A nanobody against the enamine deaminase RidA

The target was RidA from an unclassified Arthrobacter, a member of a family of enzymes that hydrolyse reactive enamine and imine metabolites. The site lay along the exposed face of a helix, together with flanking loops, a stretch near the N-terminus and the end of a neighbouring helix. The structures and all effects on binding described here were computed predictions, and none was measured.

Target sequence: MKRKLEAATVGPFSAGIISDGICYLSAQGGLDPMTGDVVPGGIRAETRQAMENIAAILASGGMTLDDVLTVTCYLTDISEWPAMNEEYASHFGADQILPARTAVAVAALPLNLRIEIAATARAPR

Starting nanobody: QVQLQESGGGLVQAGGSLRLSCAASGSTSSIMFMGWYRQAPGKQREFVAISYGRGTLLAGSVKGRFTISRDNAKNTVYLQMNSLEPEDTAVYYCNVHDRHKMYWGQGTQVTVSA

Folding the sequences together gives this model.
């Protein structure tokens, strides 16, 4: 009962995997979907783009950010957490039940990203 | 609150092209994503393409053959379908949403004959 989201990827991984009513998303960074480059503007811009990329991948499987259950934020500089948090929060509605979340610092991320965000979501049906 | 109107479907021979369009009207100011799904007879609805921000996301099965584009001034998304094959036969549904609520069109039939 394992299936992948149909969204194309360029690496050795699926954009998301659905099994037993849960979608497990590959982590997303603040990469420009047109160019694949890290977006300029620092942690706020990278967080915005990562959240938009997550939302687009969810949409490819018929899901929205309202379906997200868990979030893990990986930062390379924990001092940027407050700015990340402000941008992150802006992606959710006032009455929405928010996902469970972990935020941690890591030594480095690919492509010198400041943040990557991993998520799980409830799958349709 | 959002109404969608698809057009451009029809019958085409294999190898041919079609261009679908979908115009959104109503409460459109919060629309983040516009895109296309399809459903062949007896199969589940499947993702085709989404336009968001400056970028696009396509299903692997159509990458290289289909192109999605968007005219924000008209709140309209287009799907250019080239090199069509019989396997592309389906009802194509326009989809738009903000981050939380999805809106669907009624669908337009695309039939690709051998």
């Amino acid at each position: 009962m394992k299936r992948k989201l149909e969204a194309a990827t360029v690496g050795p991984f699926s954009a998301g995997i659905i099994s037993d009513g849960i979608c497990y998303l590959s982590a997303q960074g603040g990469l420009d979907p047109m160019t694949g480059d890290v977006v300029p503007g620092g942690i706020r811009a990278e967080t915005r783009q990562a959240m938009e990329n997550i939302a687009a991948i969810l949409a490819s499987g018929g899901m929205t950010l309202d379906d997200v259950l868990t979030v893990t934020c990986y930062l390379t500089d924990i001092s940027e957490w407050p700015a990340m948090n402000e941008e992150y929060a802006s992606h959710f509605g006032a009455d929405q039940i928010l996902p469970a979340r972990t935020a941690v610092a890591v030594a480095a991320l690919p492509l010198n990203l400041r943040i990557e965000i991993a998520a799980t979501a409830r799958a349709p049906r | 609150q959002v109404q969608l109107q698809e057009s451009g479907g029809g019958l085409v021979q294999a190898g041919g092209s079609l261009r679908l369009s979908c115009a959104a009207s109503g409460s459109t100011s919060s629309i983040m994503f516009m895109g296309w799904y399809r459903q062949a007879p007896g199969k589940q609805r499947e993702f085709v393409a989404i336009s968001y921000g400056r970028g696009t996301l396509l299903a692997g099965s159509v990458k290289g053959r289909f192109t999605i584009s968007r005219d924000n001034a008209k709140n309209t998304v287009y799907l250019q379908m080239n090199s069509l094959e019989p396997e592309d036969t389906a009802v194509y549904y326009c989809n738009v949403h903000d981050r939380h609520k999805m809106y669907w069109g009624q669908g337009t039939q695309v039939t690709v004959s051998a």

Residues are numbered sequentially along each chain, without an antibody numbering scheme. In the starting model, nanobody residues F33, F47, Y52, L57 and H97 lay against the target helix running through A55, A56, A59 and S60. On one side, the backbone of nanobody L58 and G60 paired with that of target A8 and E6. On the other, CDR3 reached the target segment from G62 to L65. Each mutant was made from, and compared with, the best design up to that point, called the template.

The first mutant, G55L in CDR2, ranked far worse than the starting design. The glycine had only grazed target P33 and M34, and with leucine in its place the nanobody could not be positioned reliably. The loop may have lacked room for a side chain, or needed a backbone conformation that glycine adopts most easily.

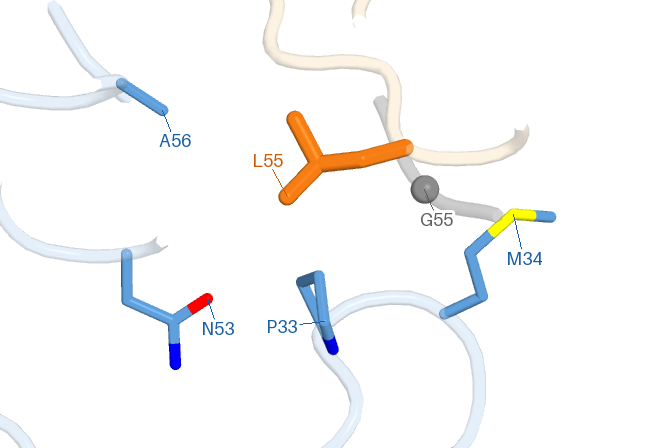
The G55L substitution, with the old residue in gray, the new one in orange and target P33, M34, N53 and A56 in blue. Here and below, any dashes link polar atoms that lie close in one sampled model; a bond that most other predictions lack is treated as absent in the text.

The combined substitutions M32K, R54G and R99F ranked better, and this mutant became the template. In CDR1, M32 had rested on target E52, whereas lysine found no lasting partner. In CDR2, removing R54 gave up a salt bridge to target D32 and most of the contact with M34. In CDR3, F99 kept the arginine's backbone hydrogen bond and packing with target L65, while exchanging contact with H91 for E52 and A55. Nanobody H100 also came to lie against target L65. A phenyl ring plausibly suited the nonpolar alanine and leucine, but the gain could not be assigned to any one substitution.

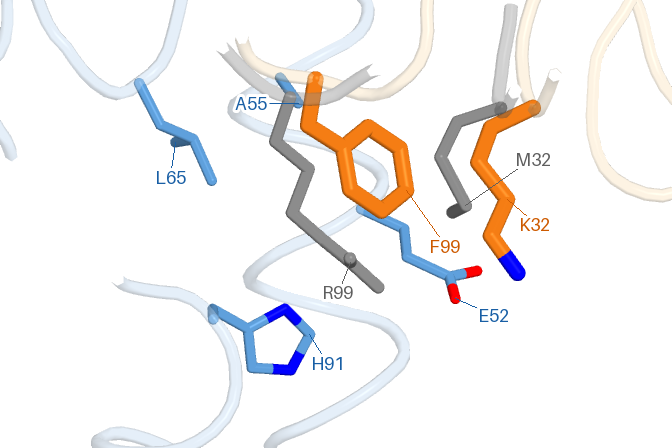
The R99F and M32K substitutions, with target E52, A55, L65 and H91.

L58M in CDR2 also ranked better and was carried forward. Both residues made the same main-chain hydrogen bond with target A8, an interaction that does not involve the side chain, so the contacts left the improvement unexplained.

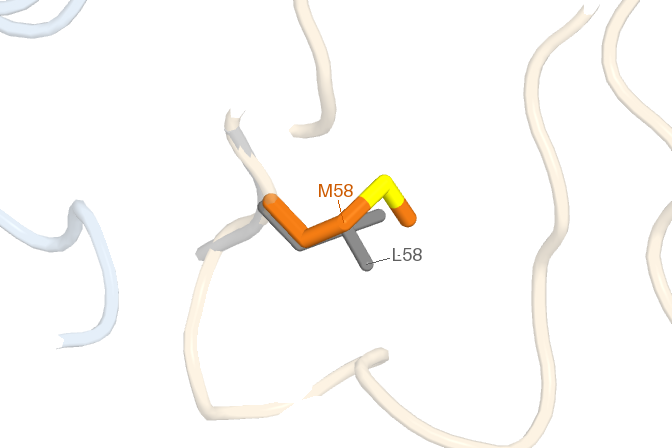
The L58M substitution, with no target residue near enough to be drawn.

With Y52F in CDR2, the design ranked worse. The tyrosine had lain against target P33, N53 and A56 and formed a hydrogen bond to N53. Phenylalanine kept P33 and A56 and touched E52, but lost N53 altogether. Elsewhere, the backbone of nanobody G54 gained hydrogen bonds to target Q49 and E52, and nanobody H100 left target L65. Since the two rings differ only by a hydroxyl, its bond to the asparagine was probably the important loss.

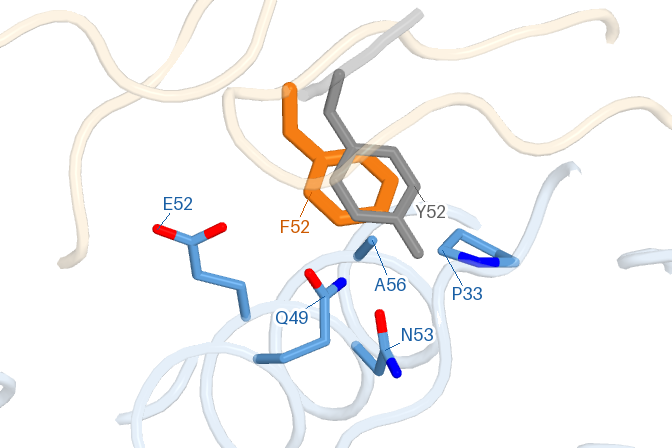
The Y52F substitution, with target P33, Q49, E52, N53 and A56.

The CDR3 mutant H100T ranked worse than the template. Histidine had packed against target L65 and D66, with hydrogen bonds to D66 and the backbone of H91. Threonine retained the bond from its own backbone to target T64 and otherwise met only Q96. Its shorter side chain apparently could not span the polar groups that the imidazole ring had reached.

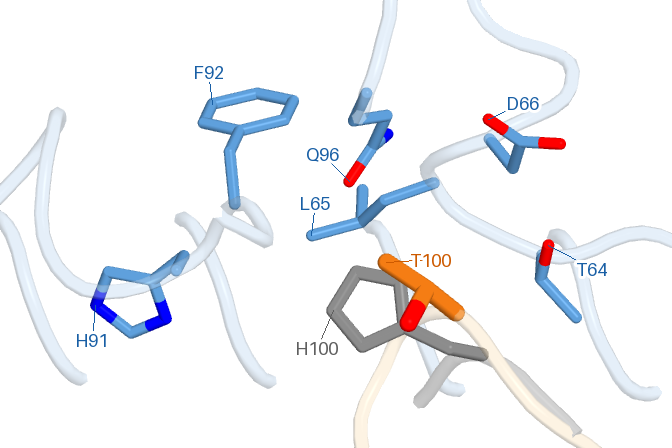
The H100T substitution, with target T64, L65, D66, H91 and Q96.

Y52W ranked worse as well. The indole covered target P33, E52 and A56 and made a hydrogen bond to E52 in place of the tyrosine's bond to N53. Nanobody F47 lost contact with target E6, and nanobody I50 with target A59. The larger ring seemed to disturb the fit elsewhere, and a new polar partner did not compensate.

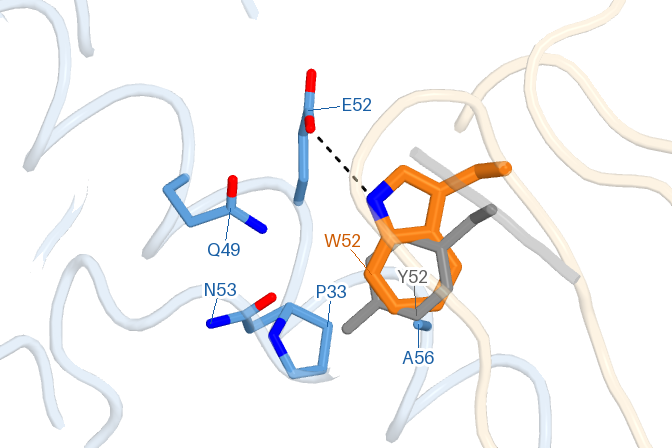
The Y52W substitution, with target P33, Q49, E52, N53 and A56.

The substitution H100S gave a mutant that ranked worse. Serine kept only the backbone hydrogen bond to target T64, although nanobody Y52 gained contact with target E52. Like threonine, it lost target L65, D66 and H91, which suggested that a small hydroxyl side chain could not stand in for histidine here.

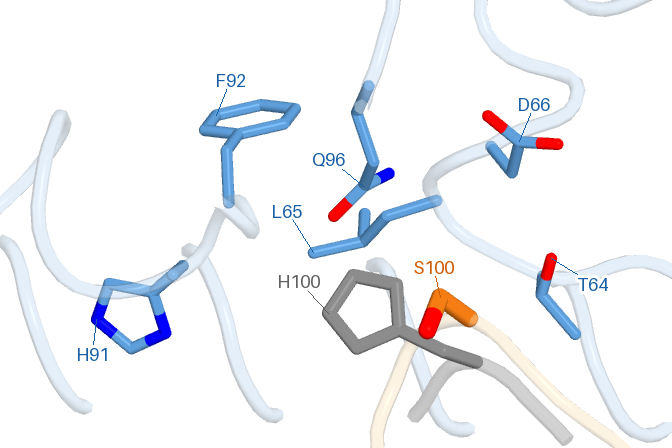
The H100S substitution, with target T64, L65, D66 and H91.

G53T, in CDR2, ranked worse. Glycine had brushed target D32 and P33, and threonine just as lightly brushed E52, but the surrounding contacts shifted. Nanobody Y52 moved from target P33 to E52, and the backbone of nanobody G54 bonded to target Q49 and E52. In CDR3, F99 lost target E52 and H100 lost its bond to target T64. A β-branched residue may have reshaped the loop at the expense of the wider interface.

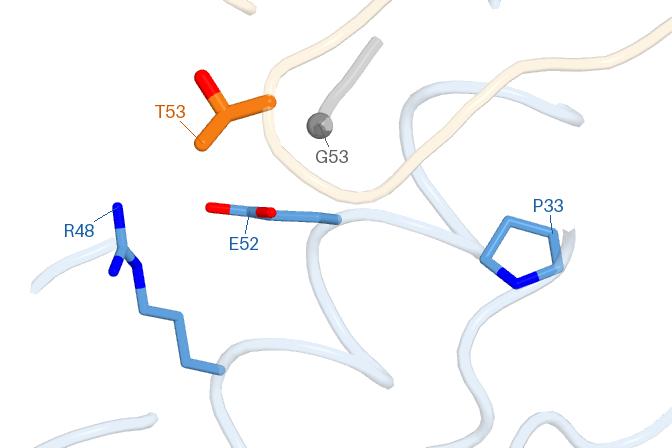
The G53T substitution, with target P33, R48 and E52.

The CDR1 mutant F33Q ranked about the same and was not retained. Phenylalanine had spread across target A55, A56 and A59, whereas glutamine touched only A56. The contacts did not reveal why so much smaller a footprint was tolerated.

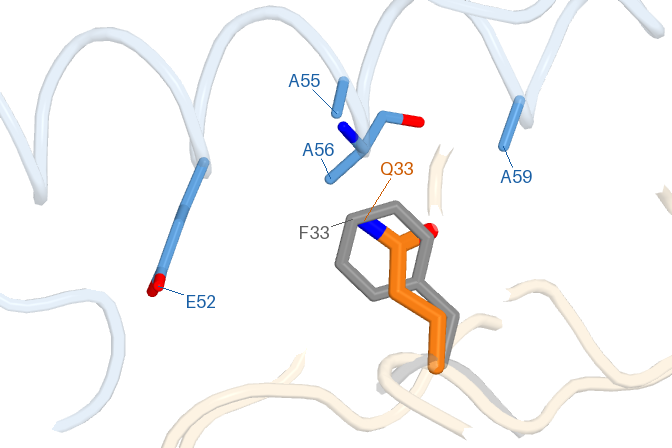
The F33Q substitution, with target E52, A55, A56 and A59.

H97Y in CDR3 likewise left the ranking essentially unchanged, and the template stood. Tyrosine extended the histidine's contact with target A59 to include A55, while nanobody H100 lost its backbone bond to target T64. These changes may have cancelled, or neither may have mattered much.

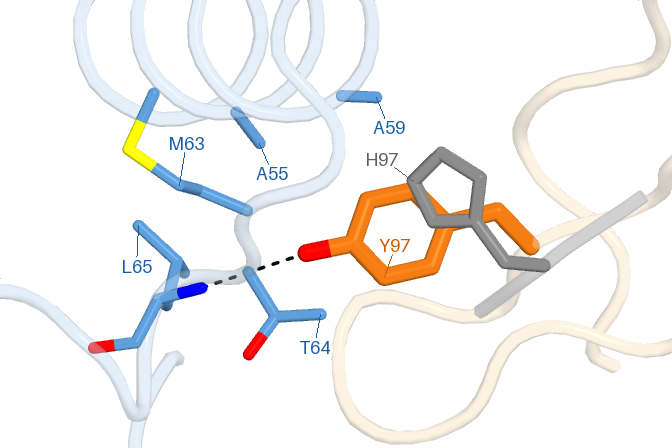
The H97Y substitution, with target A55, A59, M63, T64 and L65.

With G54Q the design ranked worse. Glutamine packed against target M34, which glycine had scarcely reached, so lost contact was not the cause. As at positions 53 and 55, the CDR2 loop may have benefited from the conformational freedom of glycine.

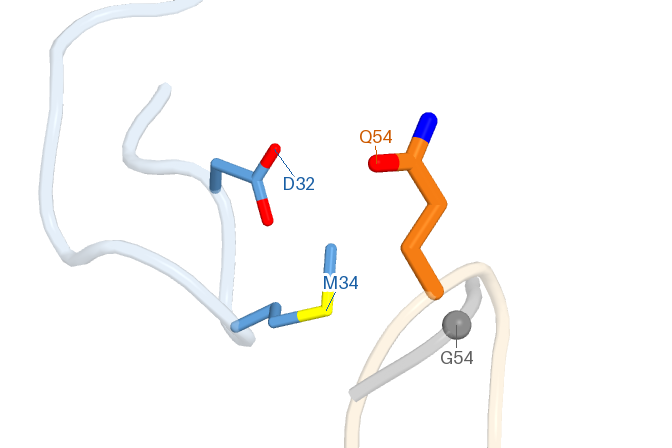
The G54Q substitution, with target D32 and M34.

M58Y ranked worse than the template. The main-chain hydrogen bond to target A8 persisted, as it had with leucine and methionine. Methionine was thus the preferred residue of the three, for reasons not visible in its contacts with the target.

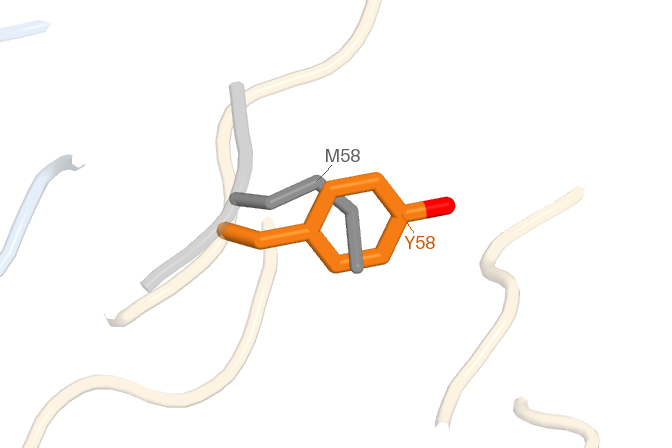
The M58Y substitution, with no target residue near enough to be drawn.

The mutant Y52N ranked far worse, and no dependable binding mode emerged for it. Asparagine can form hydrogen bonds, but it lacks the length and flat surface with which tyrosine had covered target P33, N53 and A56. Together with the milder losses for phenylalanine and tryptophan, this suggested that an aromatic ring was the basic requirement and the bond to N53 a refinement.

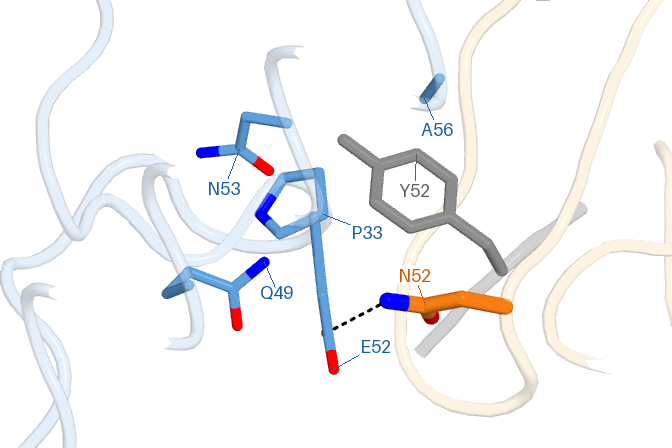
The Y52N substitution, with target P33, Q49, E52, N53 and A56.

M102A in CDR3 ranked about level with the template and was not kept. Methionine had lain over target A59, G62 and T64. Alanine made no persistent contact, and the backbone bond from nanobody H100 to target T64 also disappeared. These interactions therefore seemed to add little to predicted binding.

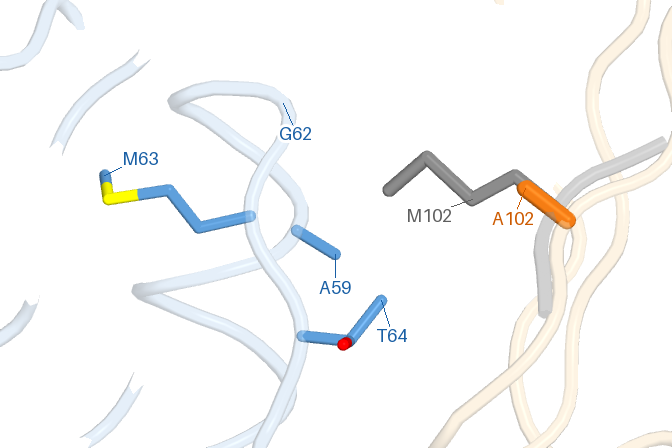
The M102A substitution, with target A59, G62, M63 and T64.

F33D ranked far worse and left the position of the nanobody uncertain. In the template's arrangement, aspartate would have faced target A55, A56 and A59, whose methyl groups cannot replace the water around a carboxylate, with the acidic E52 nearby. Because neutral glutamine had been tolerated, charge was a likelier cause than loss of the ring.

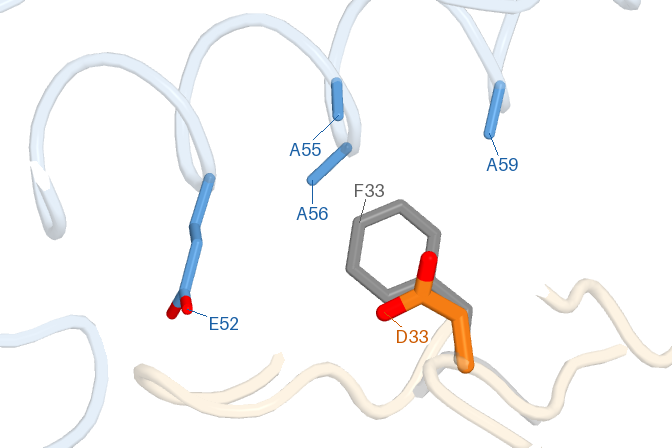
The F33D mutant laid onto the template's pose, with target E52, A55, A56 and A59.

H97A ranked far better and became the new template. Histidine had touched target A59, whereas alanine had no steady contact of its own. The gains appeared elsewhere, as nanobody Y37 and I50 packed against target S60 and nanobody F99 reached target H91, although nanobody H100 lost its contacts with target T64 and L65. Since histidine and tyrosine had ranked alike, either ring may have acted as a spacer, whose removal let the surrounding residues settle onto the helix.

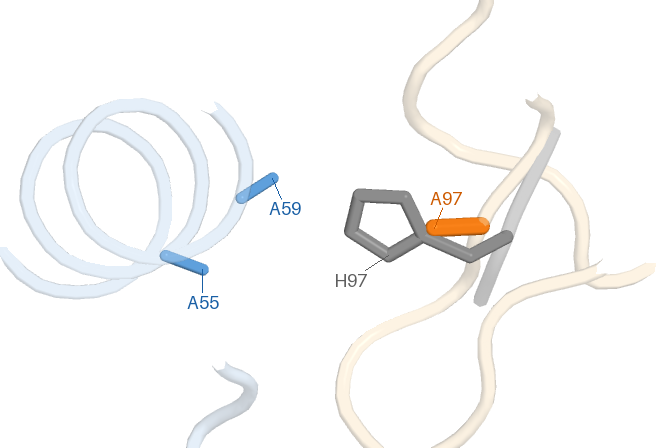
The H97A substitution, with target A55 and A59.

On this template, I50Y in CDR2 ranked better and was carried forward. Tyrosine preserved the isoleucine's packing against target A59 and S60 and added a hydrogen bond to the backbone of A59, while nanobody M102 lost contact with target T64. Carbonyl groups near the end of a helix often lack partners within it, so a hydroxyl donor probably suited this spot.

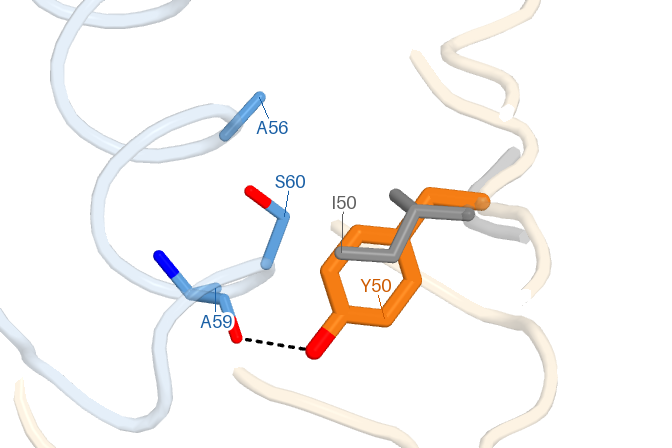
The I50Y substitution, with target A56, A59 and S60.

The mutant F33L ranked worse. Phenylalanine had by then been resting on target E52, A55 and A56, of which leucine kept only A56. Nanobody Y52 lost target E52, and nanobody F99 lost target H91. Renewed contact between nanobody H100 and target L65 did not make up for this, nor did separation of the like charges on nanobody E46 and target E6. The ring may have helped seat its neighbours in this template, though glutamine had been tolerated with an equally small footprint in an earlier one.

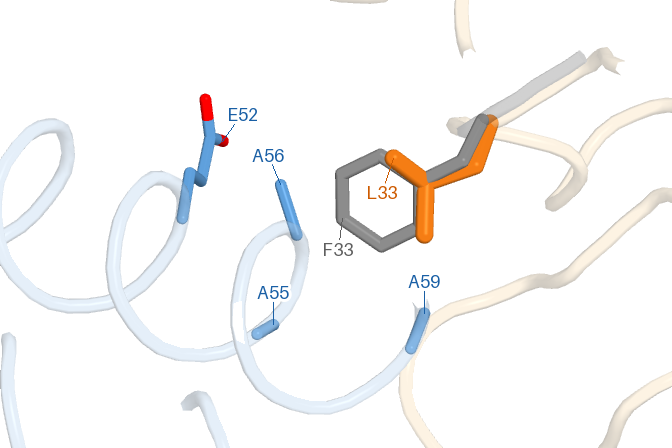
The F33L substitution, with target E52, A55, A56 and A59.

The best design overall carried M32K, I50Y, R54G, L58M, H97A and R99F. It ranked far better than the starting nanobody, and its interface was predicted with confidence.

Final nanobody: QVQLQESGGGLVQAGGSLRLSCAASGSTSSIKFMGWYRQAPGKQREFVAYSYGGGTLMAGSVKGRFTISRDNAKNTVYLQMNSLEPEDTAVYYCNVADFHKMYWGQGTQVTVSA

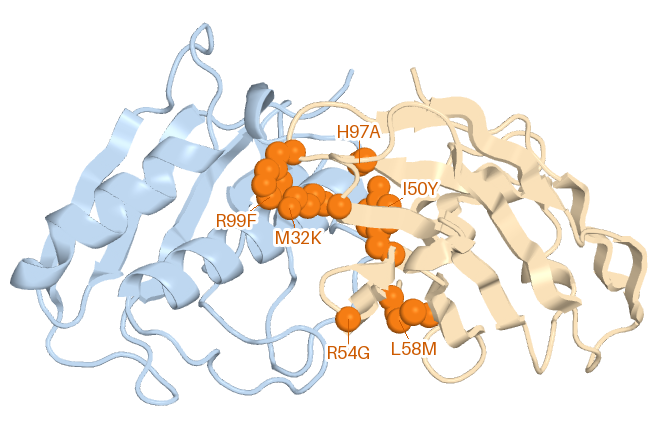
The final complex, with the target in pale blue, the nanobody in pale orange and the side chains that differ from the start as orange spheres.

Against this target, the predictions favored aromatic side chains laid over the small residues of the helix, with hydrogen bonds at the margins. On the nanobody, this meant tyrosine at 52 to cover target P33 and A56 and bond to N53, tyrosine at 50 to reach the backbone of target A59, and histidine at 100 to link target D66 and H91. Phenylalanines at 33 and 99 completed the packing, although the latter was never tested alone. Nanobody Y37, F47 and L57 also lined the interface but were not varied. Methionine was preferred at nanobody position 58, where the contact ran through the backbone, while the side chain at 102 appeared dispensable.

The predictions equally favored keeping certain nanobody positions small, with alanine at 97 and glycine at 53, 54 and 55. They argued against bulk at those positions, a negative charge facing the target's alanines, a short hydroxyl side chain at 100, and loss of the aromatic ring at 52.